How a nanobody meets a colicin D immunity protein domain, change by change

The surface that this binder covers is helical: a greasy strip of isoleucine and valine, edged by serines and asparagines and dotted with charged lysine, arginine, aspartate and glutamate. It belongs to a colicin D immunity protein domain-containing protein from a Bacillota bacterium, and the binder is a nanobody of 118 residues. Every structure here is a computed model, and the direction of each change in binding is likewise a computer prediction that no experiment has confirmed.

Target sequence: MSNREEILNLFRKILSSLLCISMETSDKHLKEKSLKYINEFENEYKSYYNLKKYFISNISEIVDFCNECYEDKDVFDYAEDVEYGLRELVNLSNKKGNN

Starting nanobody: QVQLVETGGGLVQPGGSLKLSCAASGSSLSDYITGWYRQAPGKQRELVATMFSEESIYSEDSVKGRFTISRDNAKNTVYLQMNSLKPEDTAVYYCNAIDLERPRNQYWGQGTQVTVSS

Computed backbone of the complex, before any changes:
Amino acid sequence: MSNREEILNLFRKILSSLLCISMETSDKHLKEKSLKYINEFENEYKSYYNLKKYFISNISEIVDFCNECYEDKDVFDYAEDVEYGLRELVNLSNKKGNN
Amino acid sequence: QVQLVETGGGLVQPGGSLKLSCAASGSSLSDYITGWYRQAPGKQRELVATMFSEESIYSEDSVKGRFTISRDNAKNTVYLQMNSLKPEDTAVYYCNAIDLERPRNQYWGQGTQVTVSS
Repeated sequence: MSNREEILNLFRKILSSLLCISMETSDKHLKEKSLKYINEFENEYKSYYNLKKYFISNISEIVDFCNECYEDKDVFDYAEDVEYGLRELVNLSNKKGNN
Repeated sequence: QVQLVETGGGLVQPGGSLKLSCAASGSSLSDYITGWYRQAPGKQRELVATMFSEESIYSEDSVKGRFTISRDNAKNTVYLQMNSLKPEDTAVYYCNAIDLERPRNQYWGQGTQVTVSS
């Protein structure tokens, strides 16, 4: 299985967890931010390069969002799943050697 | 858990060079994703360059070939070498460290001003 296919599967898992956050939180701020990230990822999915670039450019903001979610017990586990997915994306991006 | 202090900013003419430093204390940067971000007046903070490992480095297209991120693990310091500076590079530059193994896992420095002007 190619690194590309594994990375795309991790993006799908991250999107699934973001959707769960948007559906389960009663915090309007968290819901709106989660939906924002979902929309932005879906706009970039047409190109593996664009999707990877989006992830790299936004990793800090998504981590901040996850840290906000940890205060909401209804979505804490989903936020952990998002961060786990980000970690695995970084690990897979490092596996194939150089750029 | 990690504290970051940026230095090296200043005023420089177009075409000039600067080297920014980000010294870390509290934890080894080798365990972190490190990066440089910048924020120009009236704009959102944007990624400039990030280092996932010594062998996995990313730079934004607007600075590719001009800016180089590097790290000295013995000094626990990450650098941004900035060459061929343009007025558009004027911004506050921030150092960032992320540890995806833990909650509350992101740290920022206070920033250093870079001004590129005649």

Residues are numbered sequentially along each chain. In the starting model, the middle of the binding surface is nonpolar. The nanobody's I33 (CDR1) and F52 (CDR2) both lie against the target's V90, F52 also touches I56, and I98 (CDR3) rests on S60 and V63. Around this middle sit polar and charged pairs: the binder's D61 with the target's K53, its E101 with R87, its S56 with N94, and its Q106 with S60 and D64. Y58 covers K53 and I56, while L100 leans on L86 and R87. Each mutant below is compared with the reference, meaning the best design up to that point, and the starting nanobody is the first reference.

The first mutant is Q106N, in CDR3. It is expected to hurt binding, so the reference stays as it is. Q106 uses its side chain to hydrogen-bond to the target's S60, both backbone and side chain, and to D64. With N106 the model does not settle on a reliable placement, so the new contacts cannot be read. Asparagine carries the same amide on a shorter side chain, and a loss of reach is a plausible reason.

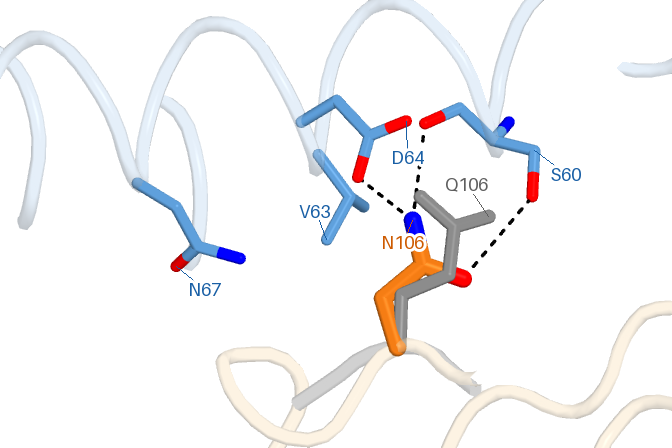
Q106N, with the old side chain in gray, the new one in orange and the target's S60, V63, D64 and N67 in blue. The close-ups each come from a single predicted structure, whose polar contacts are dashed; the text goes by what most predictions agree on, which may be fewer bonds.

L100V, also in CDR3, is the next mutant, and it too is predicted to be damaging. The reference is kept. L100 sets its nonpolar side chain against the target's L86 and R87. Valine is just as greasy but smaller, so it probably fills this spot less well, although the model of this mutant is too uncertain to show what V100 touches.

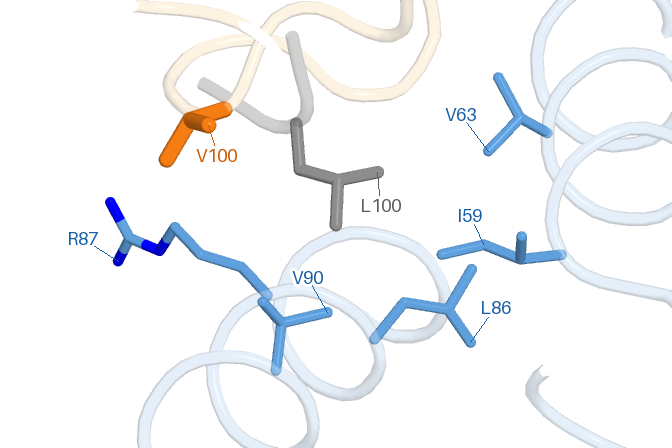
L100V, laid onto the earlier design's pose, near the target's I59, V63, L86, R87 and V90.

In CDR2, S56N is predicted to be advantageous, and it becomes part of the reference. S56 hydrogen-bonds to the target's N94 and rests against it. N56 keeps a bond to N94 and adds bonds to S93, reaching both its side chain and its backbone. The longer, amide-bearing side chain seems to suit this polar end of the surface, where it can serve two neighbors at once.

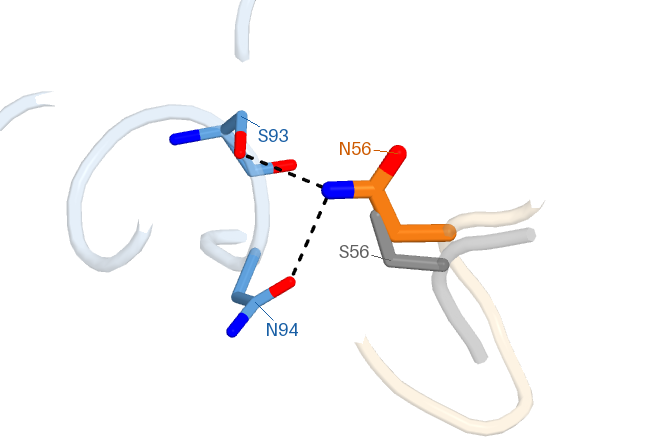
S56N, beside the target's S93 and N94.

R102P changes a CDR3 residue that has no steady contact with the target. The mutant is expected to hurt binding badly, and the reference does not move. Since R102 touches nothing firmly and the model gives no dependable position for P102, the contacts do not explain the size of the drop.

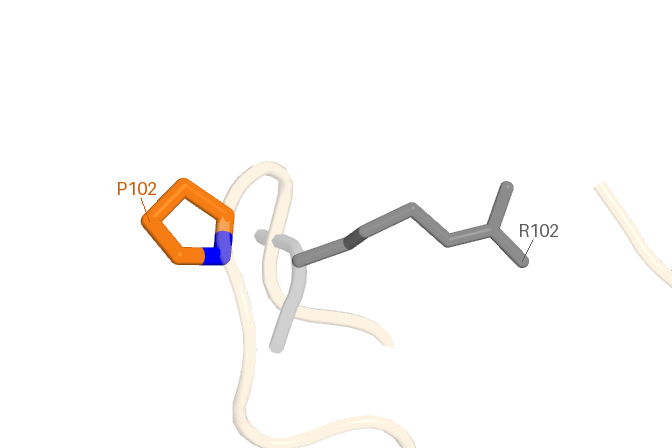
R102P, with no target residue close enough to be drawn.

The next mutant has two changes in CDR3, R102P again and R104S with it. Together they are predicted to be strongly advantageous, and both enter the reference. In the reference they replace, R104 only grazes the target's N67. In the mutant, S104 hydrogen-bonds through its backbone to N67 and E83, and through its side chain to E83. P102 now lies against E83 and Y84, and the neighboring P103 gains contact with Y70. R102P by itself is predicted to do great harm, so the gain cannot be credited to the proline alone; R104S has no mutant of its own, so its share stays open. A small polar serine may simply let the loop come closer than a long, charged arginine does.

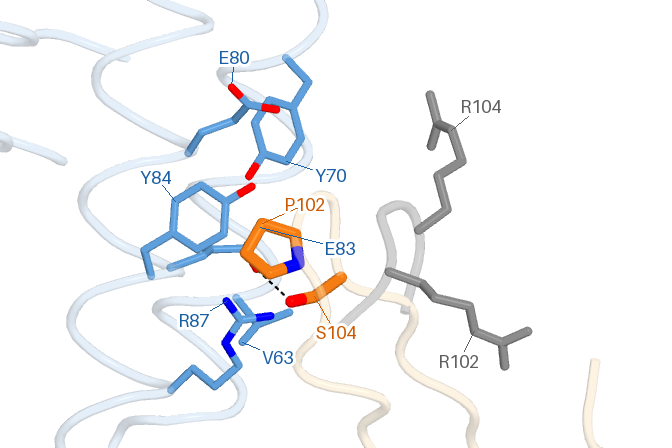
R102P and R104S, with the old binder laid onto the new pose, near the target's V63, Y70, E80, E83, Y84 and R87.

N56L returns to CDR2. This change is expected to be severely damaging, and N56 is retained. The asparagine bonds to the target's S93 and N94; the leucine still rests against both residues but bonds to neither. A nonpolar side chain cannot replace those hydrogen bonds, which is a likely reason for the loss.

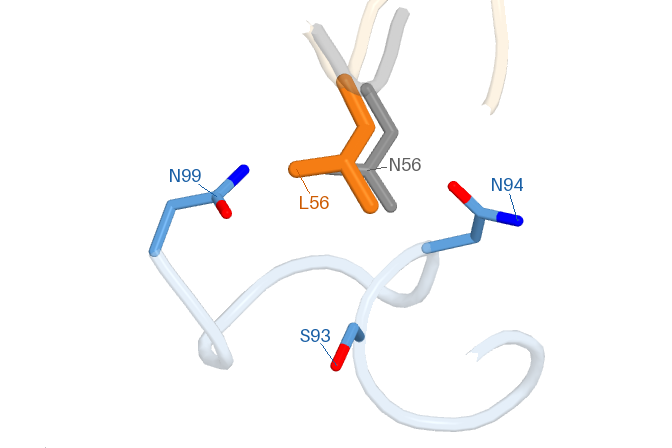
N56L, near the target's S93, N94 and N99.

Y58V, at the edge of CDR2, is predicted to be damaging, and the reference stands. Y58 spreads over the target's K53 and I56, whereas V58 reaches only I56. Elsewhere, L100 picks up V90, but N56 loses its bond to S93 and the framework residue E60 loses its bond to S57. The broad aromatic ring probably covers the long lysine side chain in a way that the small valine cannot.

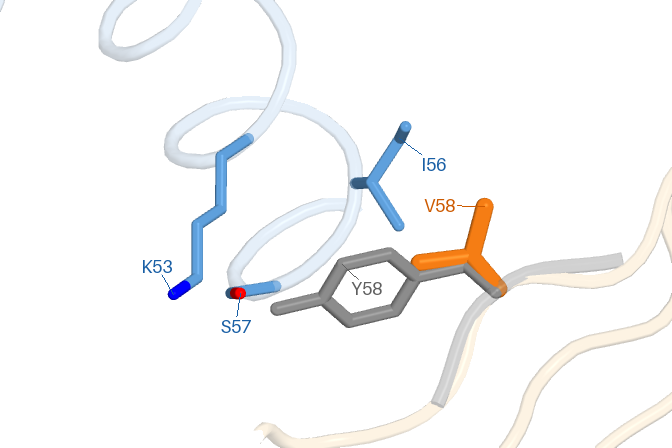
Y58V, beside the target's K53, I56 and S57.

At position 100, L100D puts an acid where the leucine was. Binding is expected to suffer, and L100 remains. L100 lies on the target's L86 and R87; D100 loses L86 and scarcely meets R87, despite the opposite charge. D99 (through its backbone) and S104 do gain hydrogen bonds to R87. Against that, I33 loses V90, N56 loses its bond to S93, and I98 loses S60. A charged side chain is a poor substitute for a greasy one beside nonpolar residues, which fits the result.

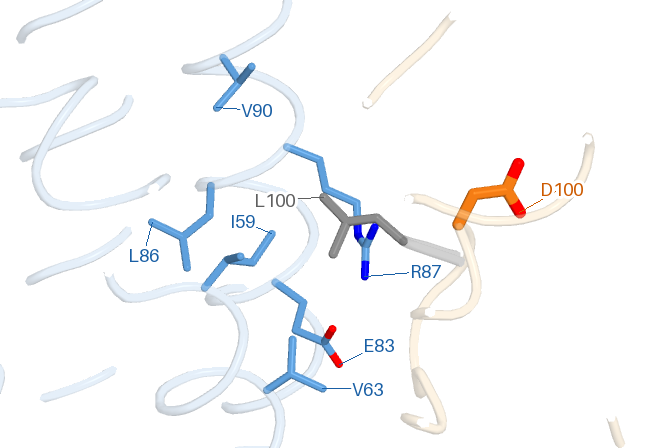
L100D, near the target's I59, V63, E83, L86, R87 and V90.

The mutant L100F with P103K changes two CDR3 residues together. It is predicted to be badly damaging, and neither change is carried forward. On contacts alone this is puzzling. F100 touches more of the target than L100 does, meeting I59, V63, L86, R87 and V90, and K103 still lies against Y70 as P103 does. The visible cost is the salt bridge between the binder's E101 and the target's R87, which disappears. That seems too little to account for the whole drop, and the pair does not show which change is to blame.

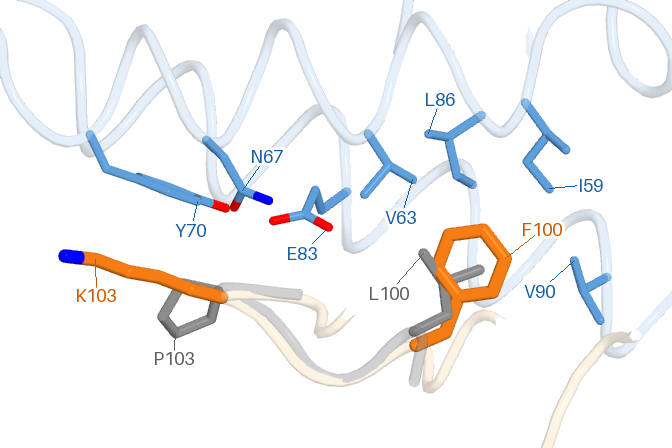
L100F and P103K, near the target's I59, V63, N67, Y70, E83, L86 and V90.

F52I and S53T, two neighbors in CDR2, are changed together. The pair is expected to hurt, and the reference is left alone. I52 touches the same target residues as F52, I56 and V90. T53 merely brushes N94, to which S53 hydrogen-bonds, while L100 gains contact with I59. The lost bond and the lost aromatic ring are both possible reasons, and this mutant cannot separate them.

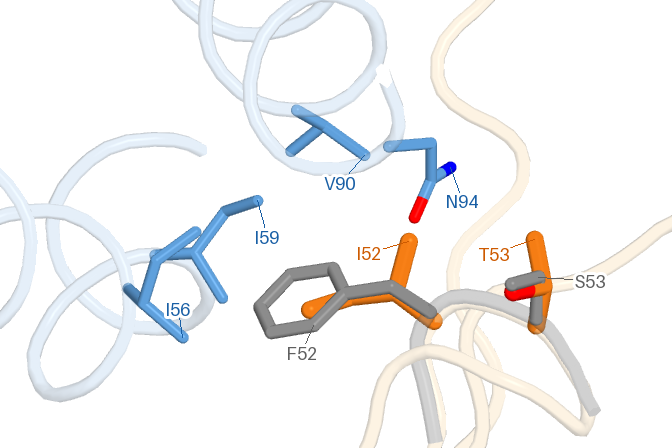
F52I and S53T, near the target's I56, I59, V90 and N94.

I33L, in CDR1, is a subtle swap between two side chains of the same size and greasiness. It is predicted to be advantageous, and L33 joins the reference. I33 rests on the target's V90; L33 reaches I59 as well. F52 gains S93 and N94, and I98 gains V63. In exchange, N56 loses its bond to S93 and L100 loses L86. The differently branched leucine appears to fit the nonpolar strip better, bridging two residues instead of one.

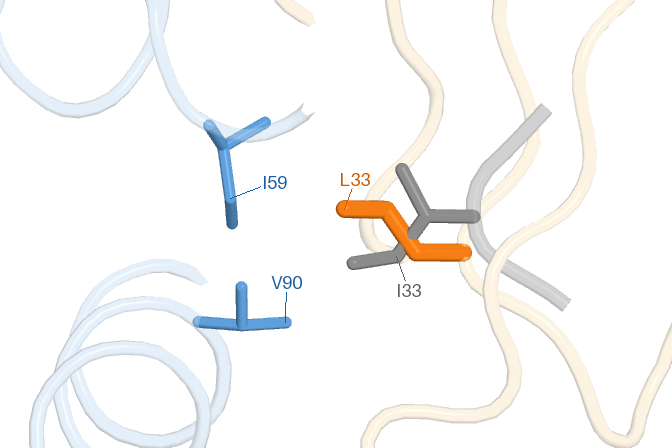
I33L, beside the target's I59 and V90.

P102I tests the CDR3 proline against another nonpolar residue. The change is expected to be severely damaging, so P102 stays. P102 lies against the target's E80, E83 and Y84, while I102 scarcely meets E83. The loss spreads: L33 loses V90, S53 loses its bond to N94, and I98 loses V63. Being nonpolar is evidently not enough here, and proline's rigidity may be what holds the loop in place.

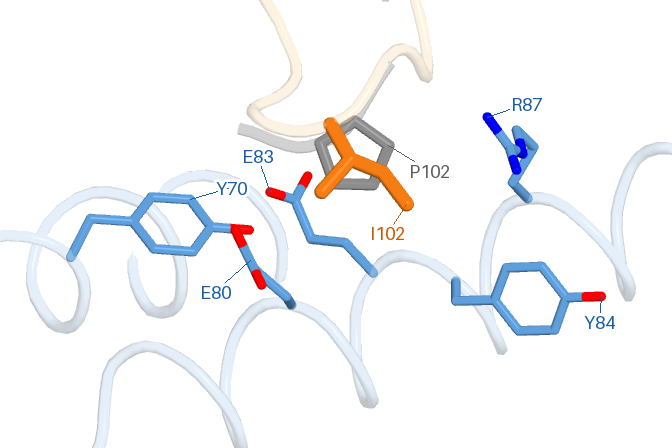
P102I, near the target's Y70, E80, E83, Y84 and R87.

L33F and S104T are made together, one in CDR1 and one in CDR3. The mutant is predicted to be severely damaging, and the reference keeps L33 and S104. At the changed positions little seems amiss: F33 touches I59 and V90 as L33 does, and T104 keeps every hydrogen bond of S104 while also resting on E83. The losses lie elsewhere, where F52 gives up S93, S53 its bond to N94, and I98 its contact with V63. Both new side chains are bulkier, so crowding is possible, but the direct contacts do not explain the result or divide the blame.

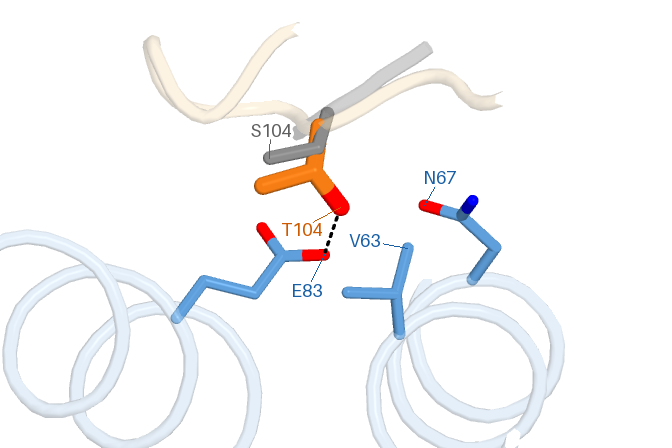
S104T, one of the two changes, near the target's V63, N67 and E83.

F52Y and N56P are paired in CDR2. Together they are predicted to be advantageous, and both are carried into the reference. Y52 keeps its contact with the target's V90 and N94 but gives up I56 and S93. N56, which by now only rests against N94, becomes a proline with no steady contact. Around them, E55 gains N94 and I57 gains V90 and S93, while S53 loses its bond to N94, E60 its bond to S57, and L100 its contact with I59. Proline may stiffen the loop so that its neighbors do the touching, but neither change is tested singly, so the credit is shared.

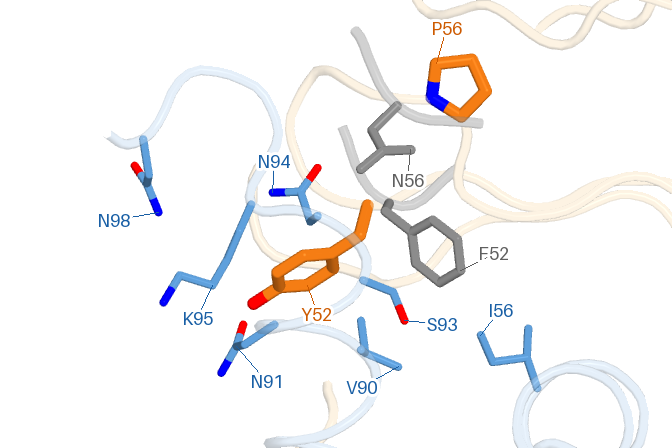
F52Y and N56P, near the target's I56, V90, N91, S93, N94, K95 and N98.

L33W is combined with L100V. The pair is expected to hurt binding badly, and both leucines are kept. W33 still meets the target's V90 but loses I59. V100 keeps the backbone hydrogen bond to R87 that L100 makes, yet loses the side-chain contact with R87 and V90, and E55 drops N94. L100V is also predicted to hurt when made alone in the starting nanobody, so it may well contribute; how much L33W adds is unknown.

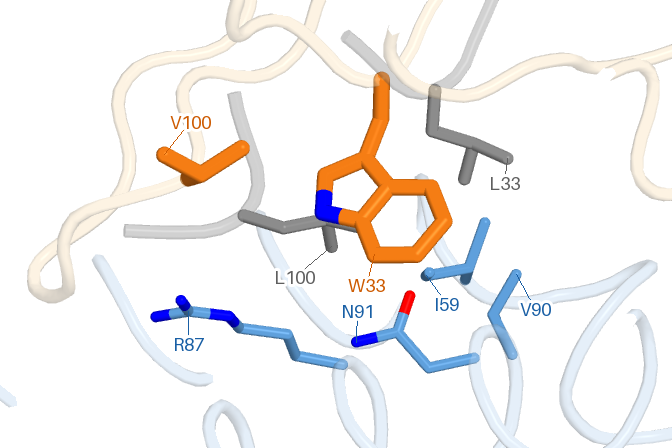
L33W and L100V, near the target's I59, R87, V90 and N91.

P102H offers a polar ring at the proline position. It is predicted to be damaging, and the reference holds. P102 lies against the target's E83 and Y84; H102 hydrogen-bonds to E83 and touches E80 but leaves Y84. Y52 gains a bond to N91. Meanwhile I57 loses V90, I98 loses V63, and L100 loses its backbone bond to R87. The new hydrogen bonds apparently do not repay the nonpolar contact given up.

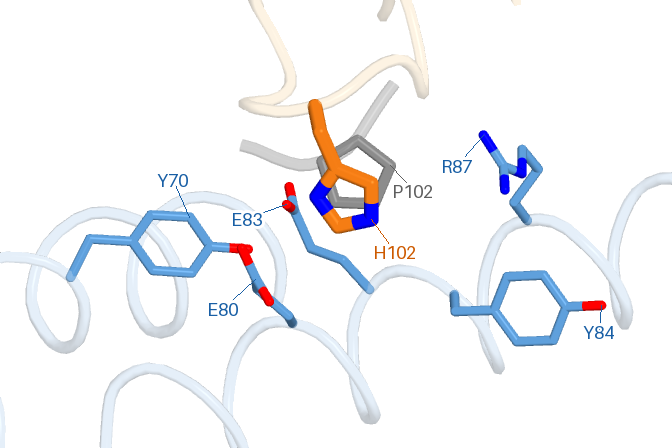
P102H, near the target's Y70, E80, E83, Y84 and R87.

E101N removes a negative charge from CDR3. The change is predicted to be tolerated, with binding about the same, and E101 stays in the reference. E101 forms a salt bridge with the target's R87, while N101 hardly touches that residue. The salt bridge therefore seems to add little, perhaps because such a pair is exposed to water.

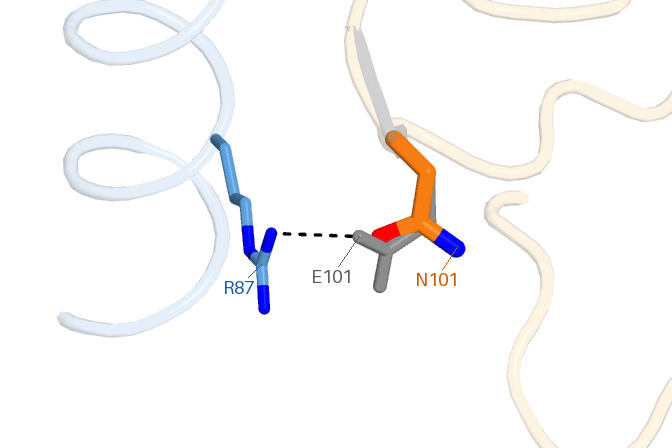
E101N, beside the target's R87.

The best design overall is thus the reference set by F52Y and N56P. It differs from the starting nanobody at five positions, I33L, F52Y, S56P, R102P and R104S, and is predicted to bind far better.

Best design: QVQLVETGGGLVQPGGSLKLSCAASGSSLSDYLTGWYRQAPGKQRELVATMYSEEPIYSEDSVKGRFTISRDNAKNTVYLQMNSLKPEDTAVYYCNAIDLEPPSNQYWGQGTQVTVSS

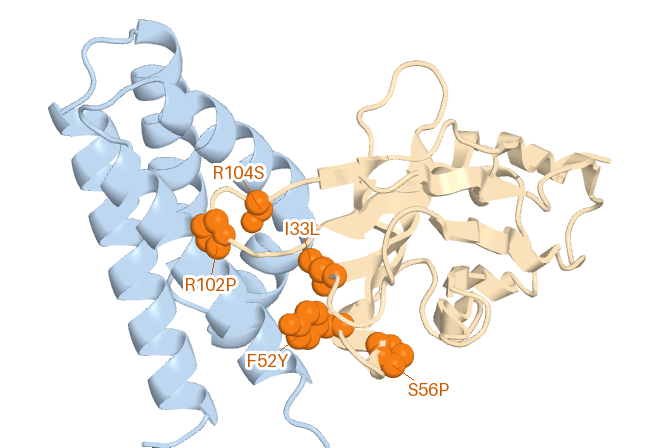
The whole complex, with the target in pale blue, the binder in pale orange, and the side chains that differ from the start as orange spheres.

What does this target want from a binder? The predictions favor a nonpolar center. Position 33 does best with leucine, against I59 and V90; phenylalanine and tryptophan there appear only in damaging pairs, so the case against them is suggestive. Position 100 also favors leucine: valine and aspartate are each expected to hurt, and phenylalanine fares badly alongside P103K. Position 52 seems to want an aromatic ring near V90 and N94, though isoleucine was tried only together with S53T. Tyrosine at 58 should stay, to cover K53 and I56.

In CDR3, the predictions favor proline at 102, against E83 and Y84, but only once serine replaces arginine at 104; isoleucine and histidine are both poorer there. Serine at 104 suits N67 and E83, while threonine is doubtful, having been tried only with L33F. Glutamine at 106 is preferred to the shorter asparagine for reaching S60 and D64.

Position 56 depends on its surroundings. Asparagine is predicted to beat serine, and leucine to do great harm, yet proline is accepted alongside tyrosine at 52. Position 101 is forgiving, as the salt bridge to R87 appears dispensable. I98 on S60 and V63, and D61 with K53, recur in the models but were never changed, so their worth is untested.

What to avoid, then, is charge at position 100, shortened side chains at 58, 100 and 106, and any replacement of the proline at 102. The models also carry a caution: extra contacts do not guarantee a better prediction, so a change is best judged by what the whole surface keeps.